# Minibinder substitutions against a Verrucomicrobiota PIN domain protein

The binder covers a largely helical surface of the target, a PIN domain-containing protein from Verrucomicrobiota, where nonpolar side chains lie among polar and charged ones.

Target sequence: MLLSQLPPPDEHCLMTGIDTNILVRFFTRDDEAQAARAAEILTTHCSGDNPGFITNIVLVELVWVLSGHYRYARRDIAKAIETLIHAREIQFEYPDAVQYAHRIYANGLGDFSDALIGATSQLYGCGSTLTFDQQAARLSAFESA

Starting binder sequence: PPLSLSAIALLIQVDYLQAKKKHPEGISDEDMKAYLFRRAEGRISEAKTPEEARAIADKIVDN

Predicted structure:
Amino acid sequence: MLLSQLPPPDEHCLMTGIDTNILVRFFTRDDEAQAARAAEILTTHCSGDNPGFITNIVLVELVWVLSGHYRYARRDIAKAIETLIHAREIQFEYPDAVQYAHRIYANGLGDFSDALIGATSQLYGCGSTLTFDQQAARLSAFESA
Amino acid sequence: PPLSLSAIALLIQVDYLQAKKKHPEGISDEDMKAYLFRRAEGRISEAKTPEEARAIADKIVDN
């Protein structure tokens, strides 16, 4: 199939994918020029009619980078995620899984990535997710392997 | 066009994170809300109200 034979995206329904680096620059402001550009993208280019699209992969990487490299506290990362959840400018790949993962993370009940893995698998009809990780196994979606 | 309330909330969330980094000794909830209110007020267009700016600041601190 030639690419020219695919229908073009509907221009009124276009979304813009948001890579992890955009969010990192936006939240940390560790590069002033890129932070200003990221803010423009997320607040002006993205809108309720044409939201920025954020995948599970991007969210897991974002939390890992903010907590590990930038040393943000869990509470502050959870506030940032909640603000993204309520932004009309943002659409998530799996919004229900993100809301669940945020609740688990914000309340100190587990790791963000584990909660997102388990919830996403449940959306696809998995009865459980098997793990060797004792911490992950405490979440209801998981079972010890 | 003027920014939506949620776009403003995204910007104020960044202001919150920056203030936390600049004050490792801590900042009271009251002082943080006052700071974020002033930041939100400066970003709100003529079509929005100070009450909306207060709500954004309070939600970020209280959540």
């Amino acid at each position: 199939m030639l690419l020219s034979q695919l229908p073009p995206p509907d221009e009124h329904c276009l979304m813009t994918g948001i890579d992890t680096n955009i969010l990192v620059r936006f939240f940390t402001r560790d590069d002033e020029a890129q932070a200003a550009r990221a803010a423009e993208i997320l607040t002006t280019h993205c809108s309720g009619d044409n939201p920025g699209f954020i995948t599970n992969i991007v969210l897991v990487e974002l939390v890992w980078v903010l907590s590990g490299h930038y040393r943000y506290a869990r509470r502050d990362i959870a506030k940032a995620i909640e603000t993204l959840i309520h932004a009309r400018e943002i659409q998530f790949e799996y919004p229900d899984a993100v809301q669940y993962a945020h609740r688990i993370y914000a309340n100190g009940l587990g790791d963000f990535s584990d909660a997102l893995i388990g919830a996403t698998s449940q959306l696809y009809g998995c009865g459980s997710t098997l793990t060797f990780d004792q911490q992950a196994a405490r979440l209801s979606a998981f079972e010890s392997a | 066009p003027p920014l939506s309330l949620s776009a403003i909330a995204l910007l104020i969330q960044v202001d919150y994170l920056q203030a936390k980094k600049k004050h490792p000794e801590g900042i009271s909830d009251e002082d943080m809300k006052a700071y974020l209110f002033r930041r939100a007020e400066g970003r709100i267009s003529e079509a929005k109200t100070p009450e909306e700016a207060r709500a954004i600041a309070d939600k970020i601190v209280d959540n």

This surface includes target Phe26, Phe27, Thr43, Thr83, Leu84 and Ala87, bordered by Arg29, Asp76, Lys79, Glu82 and Glu89. The binder lays its first helix across it. All structures and binding outcomes here are computed, not measured. Each trial alters the working design, the best so far, and is compared with it.

## Trial 1

Binder Lys59, which grazes target His86 from the third helix, changes to Arg. The substitution is predicted to be tolerated, without gain, and is not kept. Arginine likewise grazes His86, while binder Asn63 loses its hydrogen bond to target Glu82.

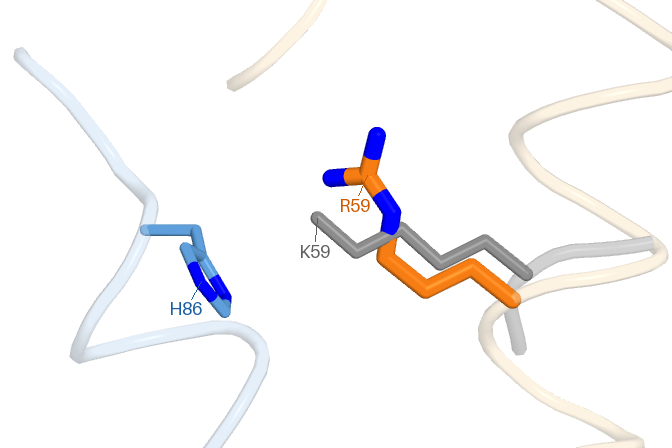
Lys59 to Arg beside target His86, with the old side chain gray, the new one orange and target residues blue. Here and below, any dashes link polar atoms that lie close in one sampled model; the text goes by what most predictions agree on, which may be fewer bonds.

## Trial 2

The substitutions are Ala9 to Val and Leu10 to Glu. Ala9 only brushes target Thr83, whereas Leu10 packs against target Phe26, Thr83, Leu84 and Ala87. The pair is computed to be strongly unfavorable and is dropped. No reliable pose emerges. Burying a carboxylate in a nonpolar patch is a plausible cause, although neither substitution is isolated.

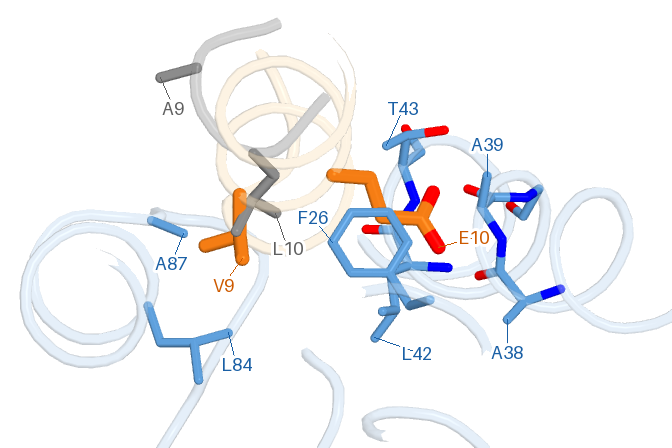
Leu10 to Glu and Ala9 to Val, overlaid on the earlier pose near target Phe26, Thr43, Leu84 and Ala87.

## Trial 3

Leu3 to Glu accompanies Gln13 to Leu. Leu3 rests on target Thr43; Gln13 packs against target Lys79, Ala80 and Thr83 and hydrogen-bonds to Thr83. Together they are predicted to be severely damaging and are discarded. The binder cannot be placed with confidence, and either substitution could be responsible.

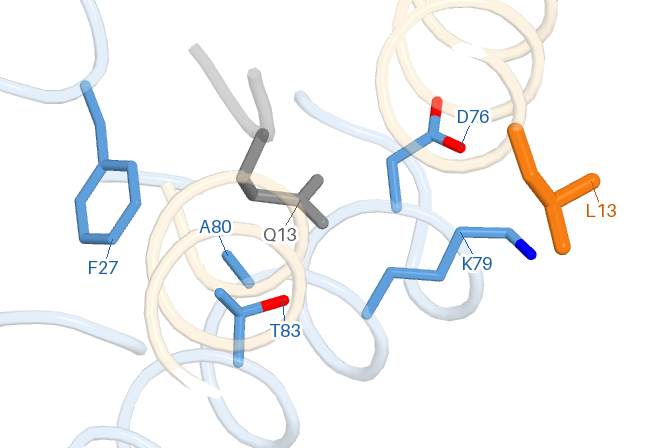
Gln13 to Leu, overlaid on the earlier pose near target Lys79, Ala80 and Thr83.

## Trial 4

Gln13, with the same contacts, now changes to Met alone. This is computed to be favorable and enters the working design. Methionine packs against target Lys79, Ala80 and Thr83 without the hydrogen bond, suggesting that a flexible nonpolar chain suits this site. Elsewhere, binder Lys59 settles against target His86, and binder Asn63 loses a backbone hydrogen bond to Lys79.

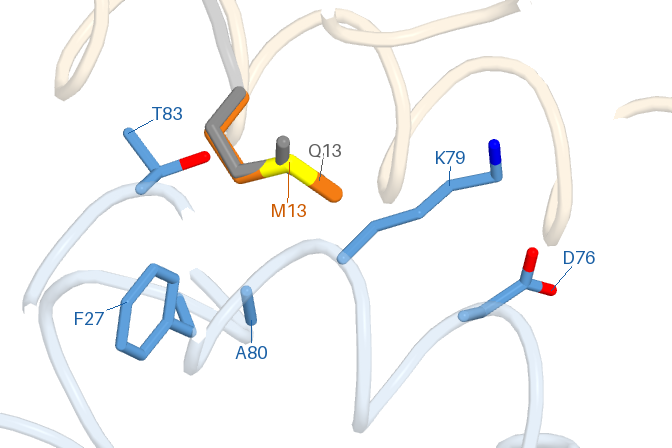
Gln13 to Met near target Lys79, Ala80 and Thr83.

## Trial 5

Glu41 to Met is combined with Lys59 to Arg. Glu41, in the second helix, has no stable target contact, while Lys59 packs against target His86. The combination is predicted to be highly damaging and is not kept. Neither new residue holds a target contact. Arg59 was tolerated earlier, which casts suspicion on Met41 without establishing its role.

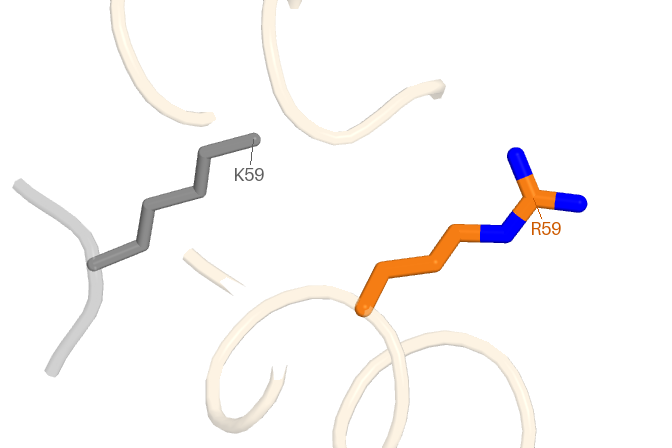
Lys59 to Arg, with the old binder overlaid on the new pose.

## Trial 6

Ala47, a binder loop residue without stable target contact, changes to Ser. The result is computed to be favorable, and Ser47 is carried forward. Serine also stays off the target, and binder Lys59 stops packing against target His86, so contacts do not explain the gain.

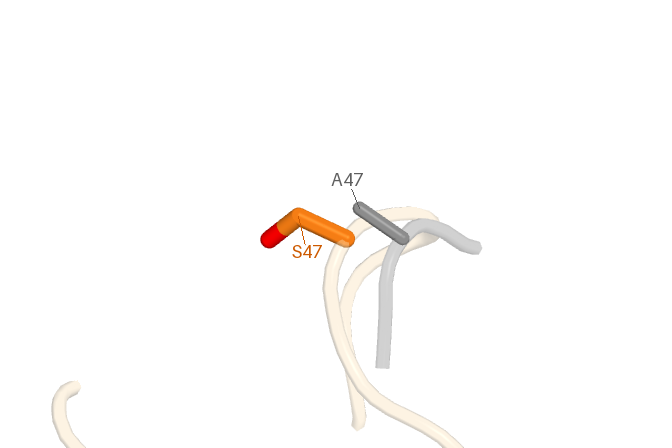
Ala47 to Ser, with no target residue close enough to draw.

## Trial 7

Leu10 to Asn replaces the side chain packed against target Phe26, Thr83, Leu84 and Ala87. The substitution is computed to be strongly unfavorable, so Leu10 stays. Asparagine makes no lasting contact, the pose shifts, and binder Val61 loses its backbone hydrogen bond to target Arg75. As the earlier glutamate variant hinted, this patch probably needs a nonpolar partner.

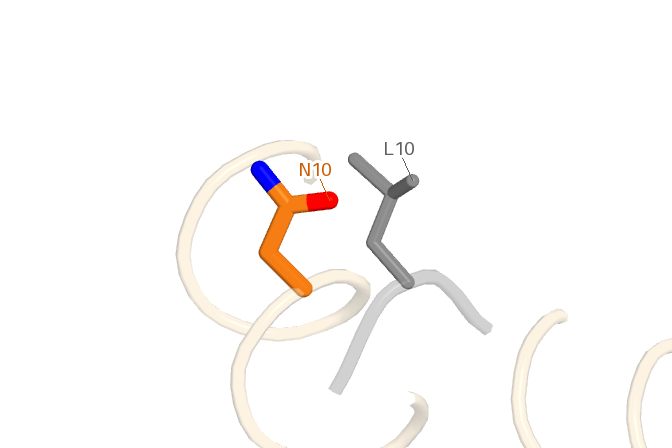
Leu10 to Asn, with the old binder overlaid on the new pose.

## Trial 8

Ile12 to Thr, in the first helix, is paired with Glu46 to Pro, in a loop. Neither original residue steadily touches the target. The pair is predicted to be advantageous, and both are retained. The new residues also lack target contacts. Less exposed nonpolar surface or a stiffer loop might help, but their effects cannot be separated.

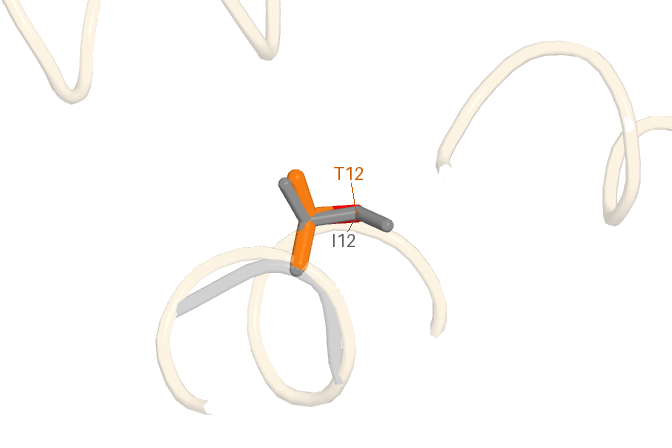
Ile12 to Thr, with no target residue close enough to draw.

## Trial 9

Lys59 to Arg is tried with the lysine now lightly touching target Glu82 and His86. The change is predicted to be neutral and is not adopted. Arginine forms a salt bridge with Glu82 and both hydrogen-bonds to and packs against His86. Competition from water may cancel the benefit at this edge.

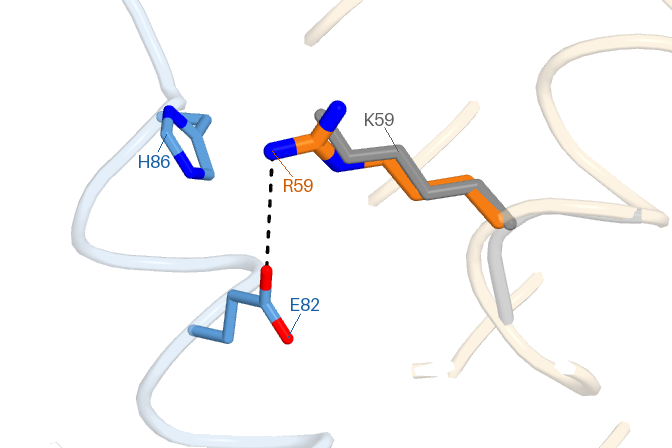
Lys59 to Arg beside target Glu82 and His86.

## Trial 10

Asp62, which brushes target Lys79 from the third helix, changes to Asn. This is computed to be unfavorable, and Asp62 remains. Asparagine has no stable contact. Binder Leu17 gains packing against target Asp76, but binder Ile60 loses its backbone hydrogen bond to Lys79, possibly accounting for the decline.

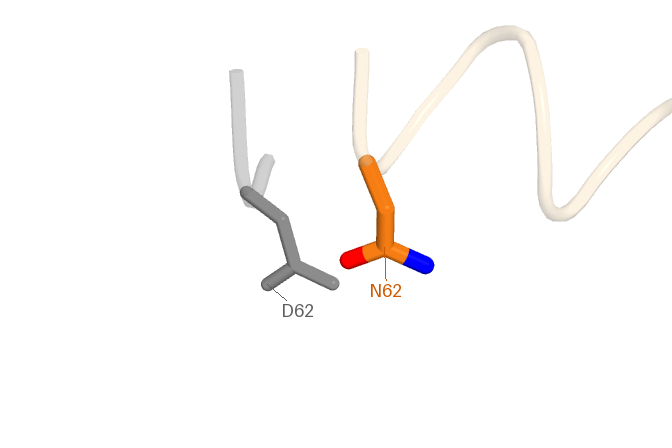
Asp62 to Asn, with the old binder overlaid on the new pose.

## Trial 11

Lys48 to Gln alters a binder loop position with no steady target contact. Predicted to be advantageous, it joins the working design. Glutamine makes no steady contact either, so the interface offers no direct explanation.

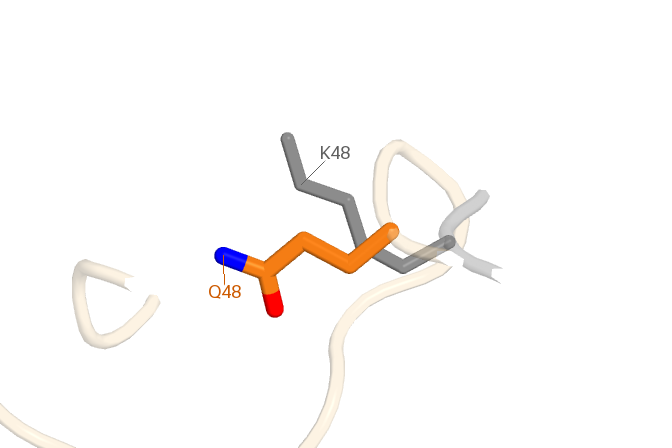
Lys48 to Gln, with no target residue close enough to draw.

## Trial 12

Val14, which packs against target Phe26, Phe27 and Arg29, changes to Phe. The substitution is predicted to be damaging and is set aside. Phenylalanine meets the same residues, but binder Gln18 loses its hydrogen bond to the backbone of target Thr28. The larger ring may crowd neighboring contacts.

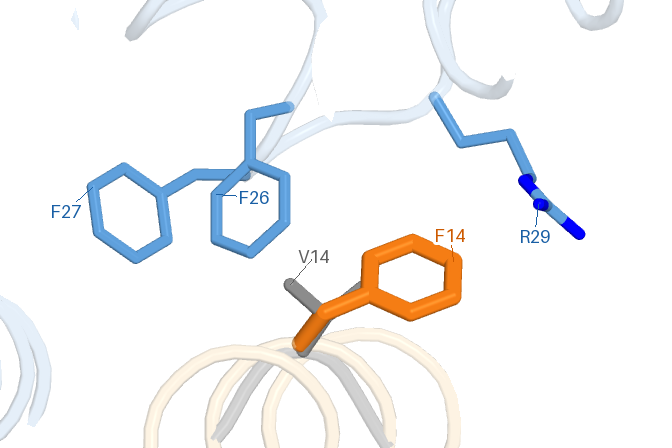
Val14 to Phe against target Phe26, Phe27 and Arg29.

## Trial 13

Asp62 to Gln revisits the position that grazes target Lys79. It is predicted to be tolerated but no better, so Asp62 stays. Glutamine lightly touches target Arg75 and Lys79. Because it is also uncharged, loss of charge alone is unlikely to explain the asparagine result.

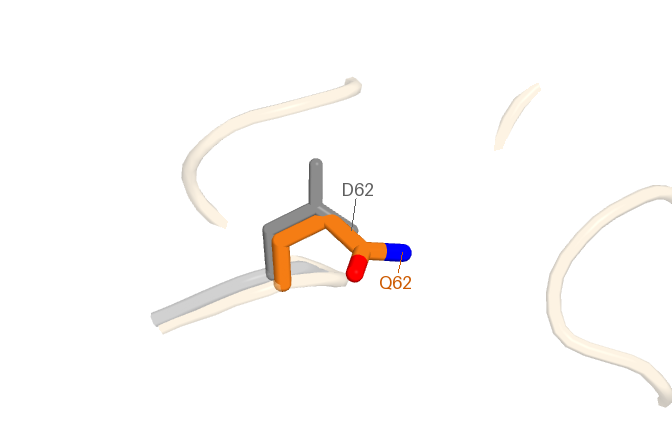
Asp62 to Gln, with no target residue close enough to draw.

## Trial 14

Val14 to Trp again replaces the valine resting on target Phe26, Phe27 and Arg29. The outcome is computed to be unfavorable, and valine is retained. Tryptophan hydrogen-bonds to the Phe26 backbone and packs against target Phe26, Arg29, Ala35 and Ala39. Binder Leu10 gains target Thr43, but both it and binder Leu11 lose Phe26. Bulk again appears to disturb neighboring contacts.

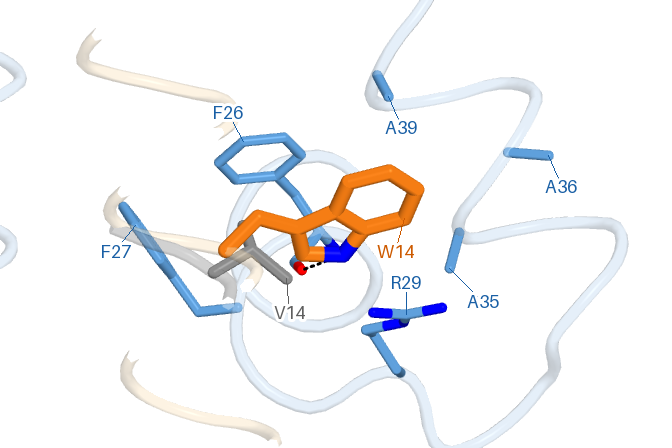
Val14 to Trp near target Phe26, Phe27, Arg29, Ala35 and Ala39.

## Trial 15

Lys59, in light contact with target Glu82 and His86, changes to His. The effect is computed to be neutral, leaving the working design unchanged. Histidine packs against and hydrogen-bonds to Glu82, while binder Asn63 loses a backbone hydrogen bond to target Lys79. These changes may offset each other.

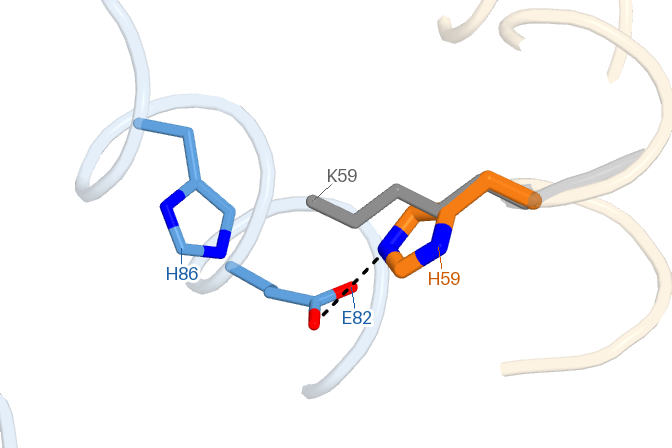
Lys59 to His beside target Glu82 and His86.

## Trial 16

Gln18 hydrogen-bonds to the backbone of target Thr28 and packs against target Arg29. Changing Gln18 to Glu is predicted to be tolerated, with no advantage, and is not carried forward. Glutamate trades those contacts for a salt bridge with Arg29, apparently an even exchange.

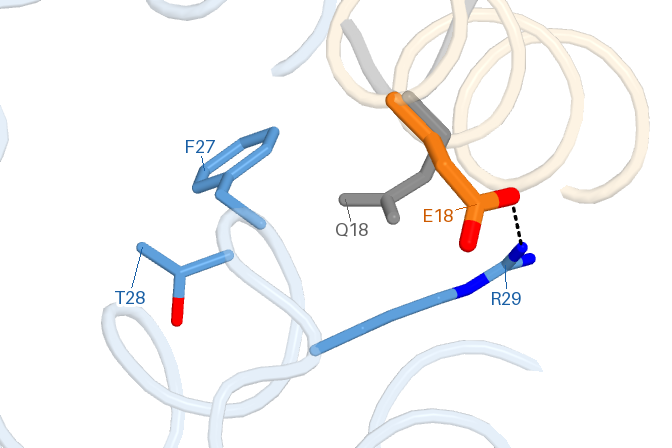
Gln18 to Glu near target Phe27, Thr28 and Arg29.

## Trial 17

Lys20, salt-bridged to target Asp76, changes to Gln. The substitution is computed to be neutral, and lysine stays. Glutamine only skims Asp76, suggesting that the salt bridge contributes little.

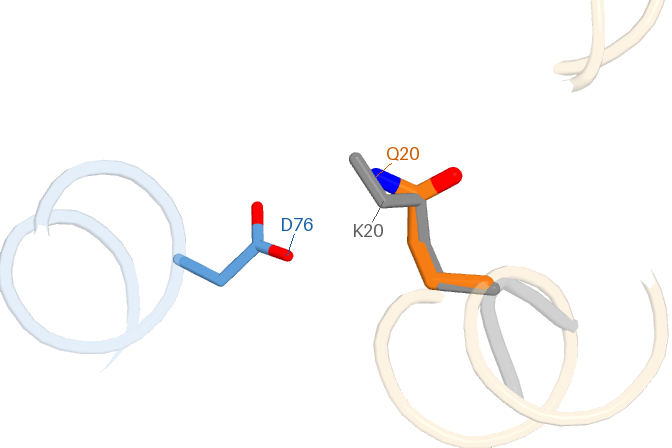
Lys20 to Gln beside target Asp76.

## Trial 18

Leu11 to Phe accompanies Tyr16 to Asp. Leu11 packs against target Phe26 and Thr43; Tyr16 packs against target Asp76 and Lys79 and hydrogen-bonds to Asp76. The pair is predicted to be strongly damaging and is dropped.

Phe11 keeps the leucine's partners and adds target Ala39, while Asp16 places a negative charge near Asp76. Other contacts rearrange: binder Ser4, Ala7 and Leu10 lose packing against target Arg88, Thr43 and Ala87, respectively, while new contacts form with target Phe27 and Asp76. Repulsion and crowding are both plausible, and neither substitution is isolated.

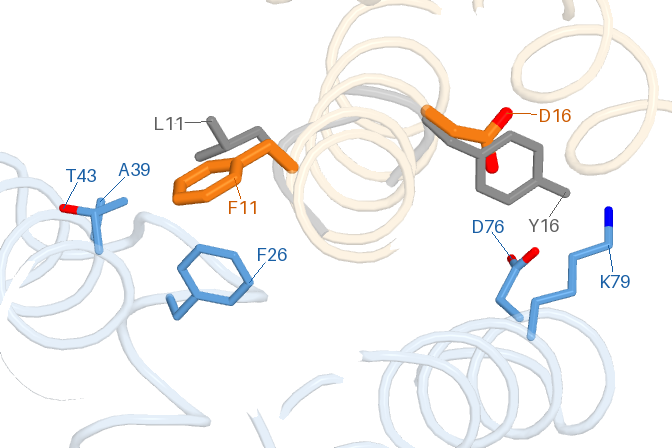
Leu11 to Phe and Tyr16 to Asp near target Phe26, Ala39, Thr43, Asp76 and Lys79.

## What the target wants from a binder

The best design, from trial 11, carries Ile12 to Thr, Gln13 to Met, Glu46 to Pro, Ala47 to Ser and Lys48 to Gln. It is computed to be far more favorable than the start, with a confidently predicted interface.

Final binder sequence: PPLSLSAIALLTMVDYLQAKKKHPEGISDEDMKAYLFRRAEGRISPSQTPEEARAIADKIVDN

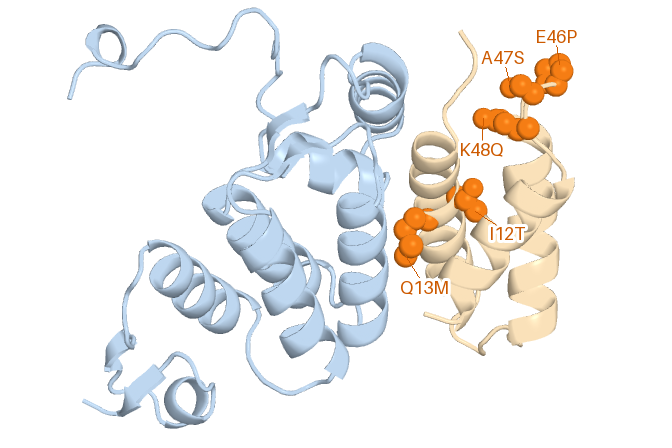
The final complex, with the target pale blue, the binder pale orange and side chains that differ from the start as orange spheres.

The predictions favor a nonpolar face on the binder's first helix: leucine at 10 against target Phe26, Thr83, Leu84 and Ala87, flexible methionine at 13 against Lys79, Ala80 and Thr83, and compact valine at 14 against Phe26, Phe27 and Arg29. Binder Leu3, Leu11 and Tyr16 extend the packing, though none is varied alone. In the model, binder Ser4 and Ser6 hydrogen-bond to target Glu89, and the binder's C-terminal backbone to target Arg75 and Lys79.

Extra polar contacts at binder position 59 and salt bridges at 18 or 20 bring little predicted benefit, whereas changes away from the interface, including the loop at 46 to 48, can help. The predictions argue against polar residues at 10, large aromatics at 14, asparagine at 62 and, more tentatively, an acidic side chain facing target Asp76.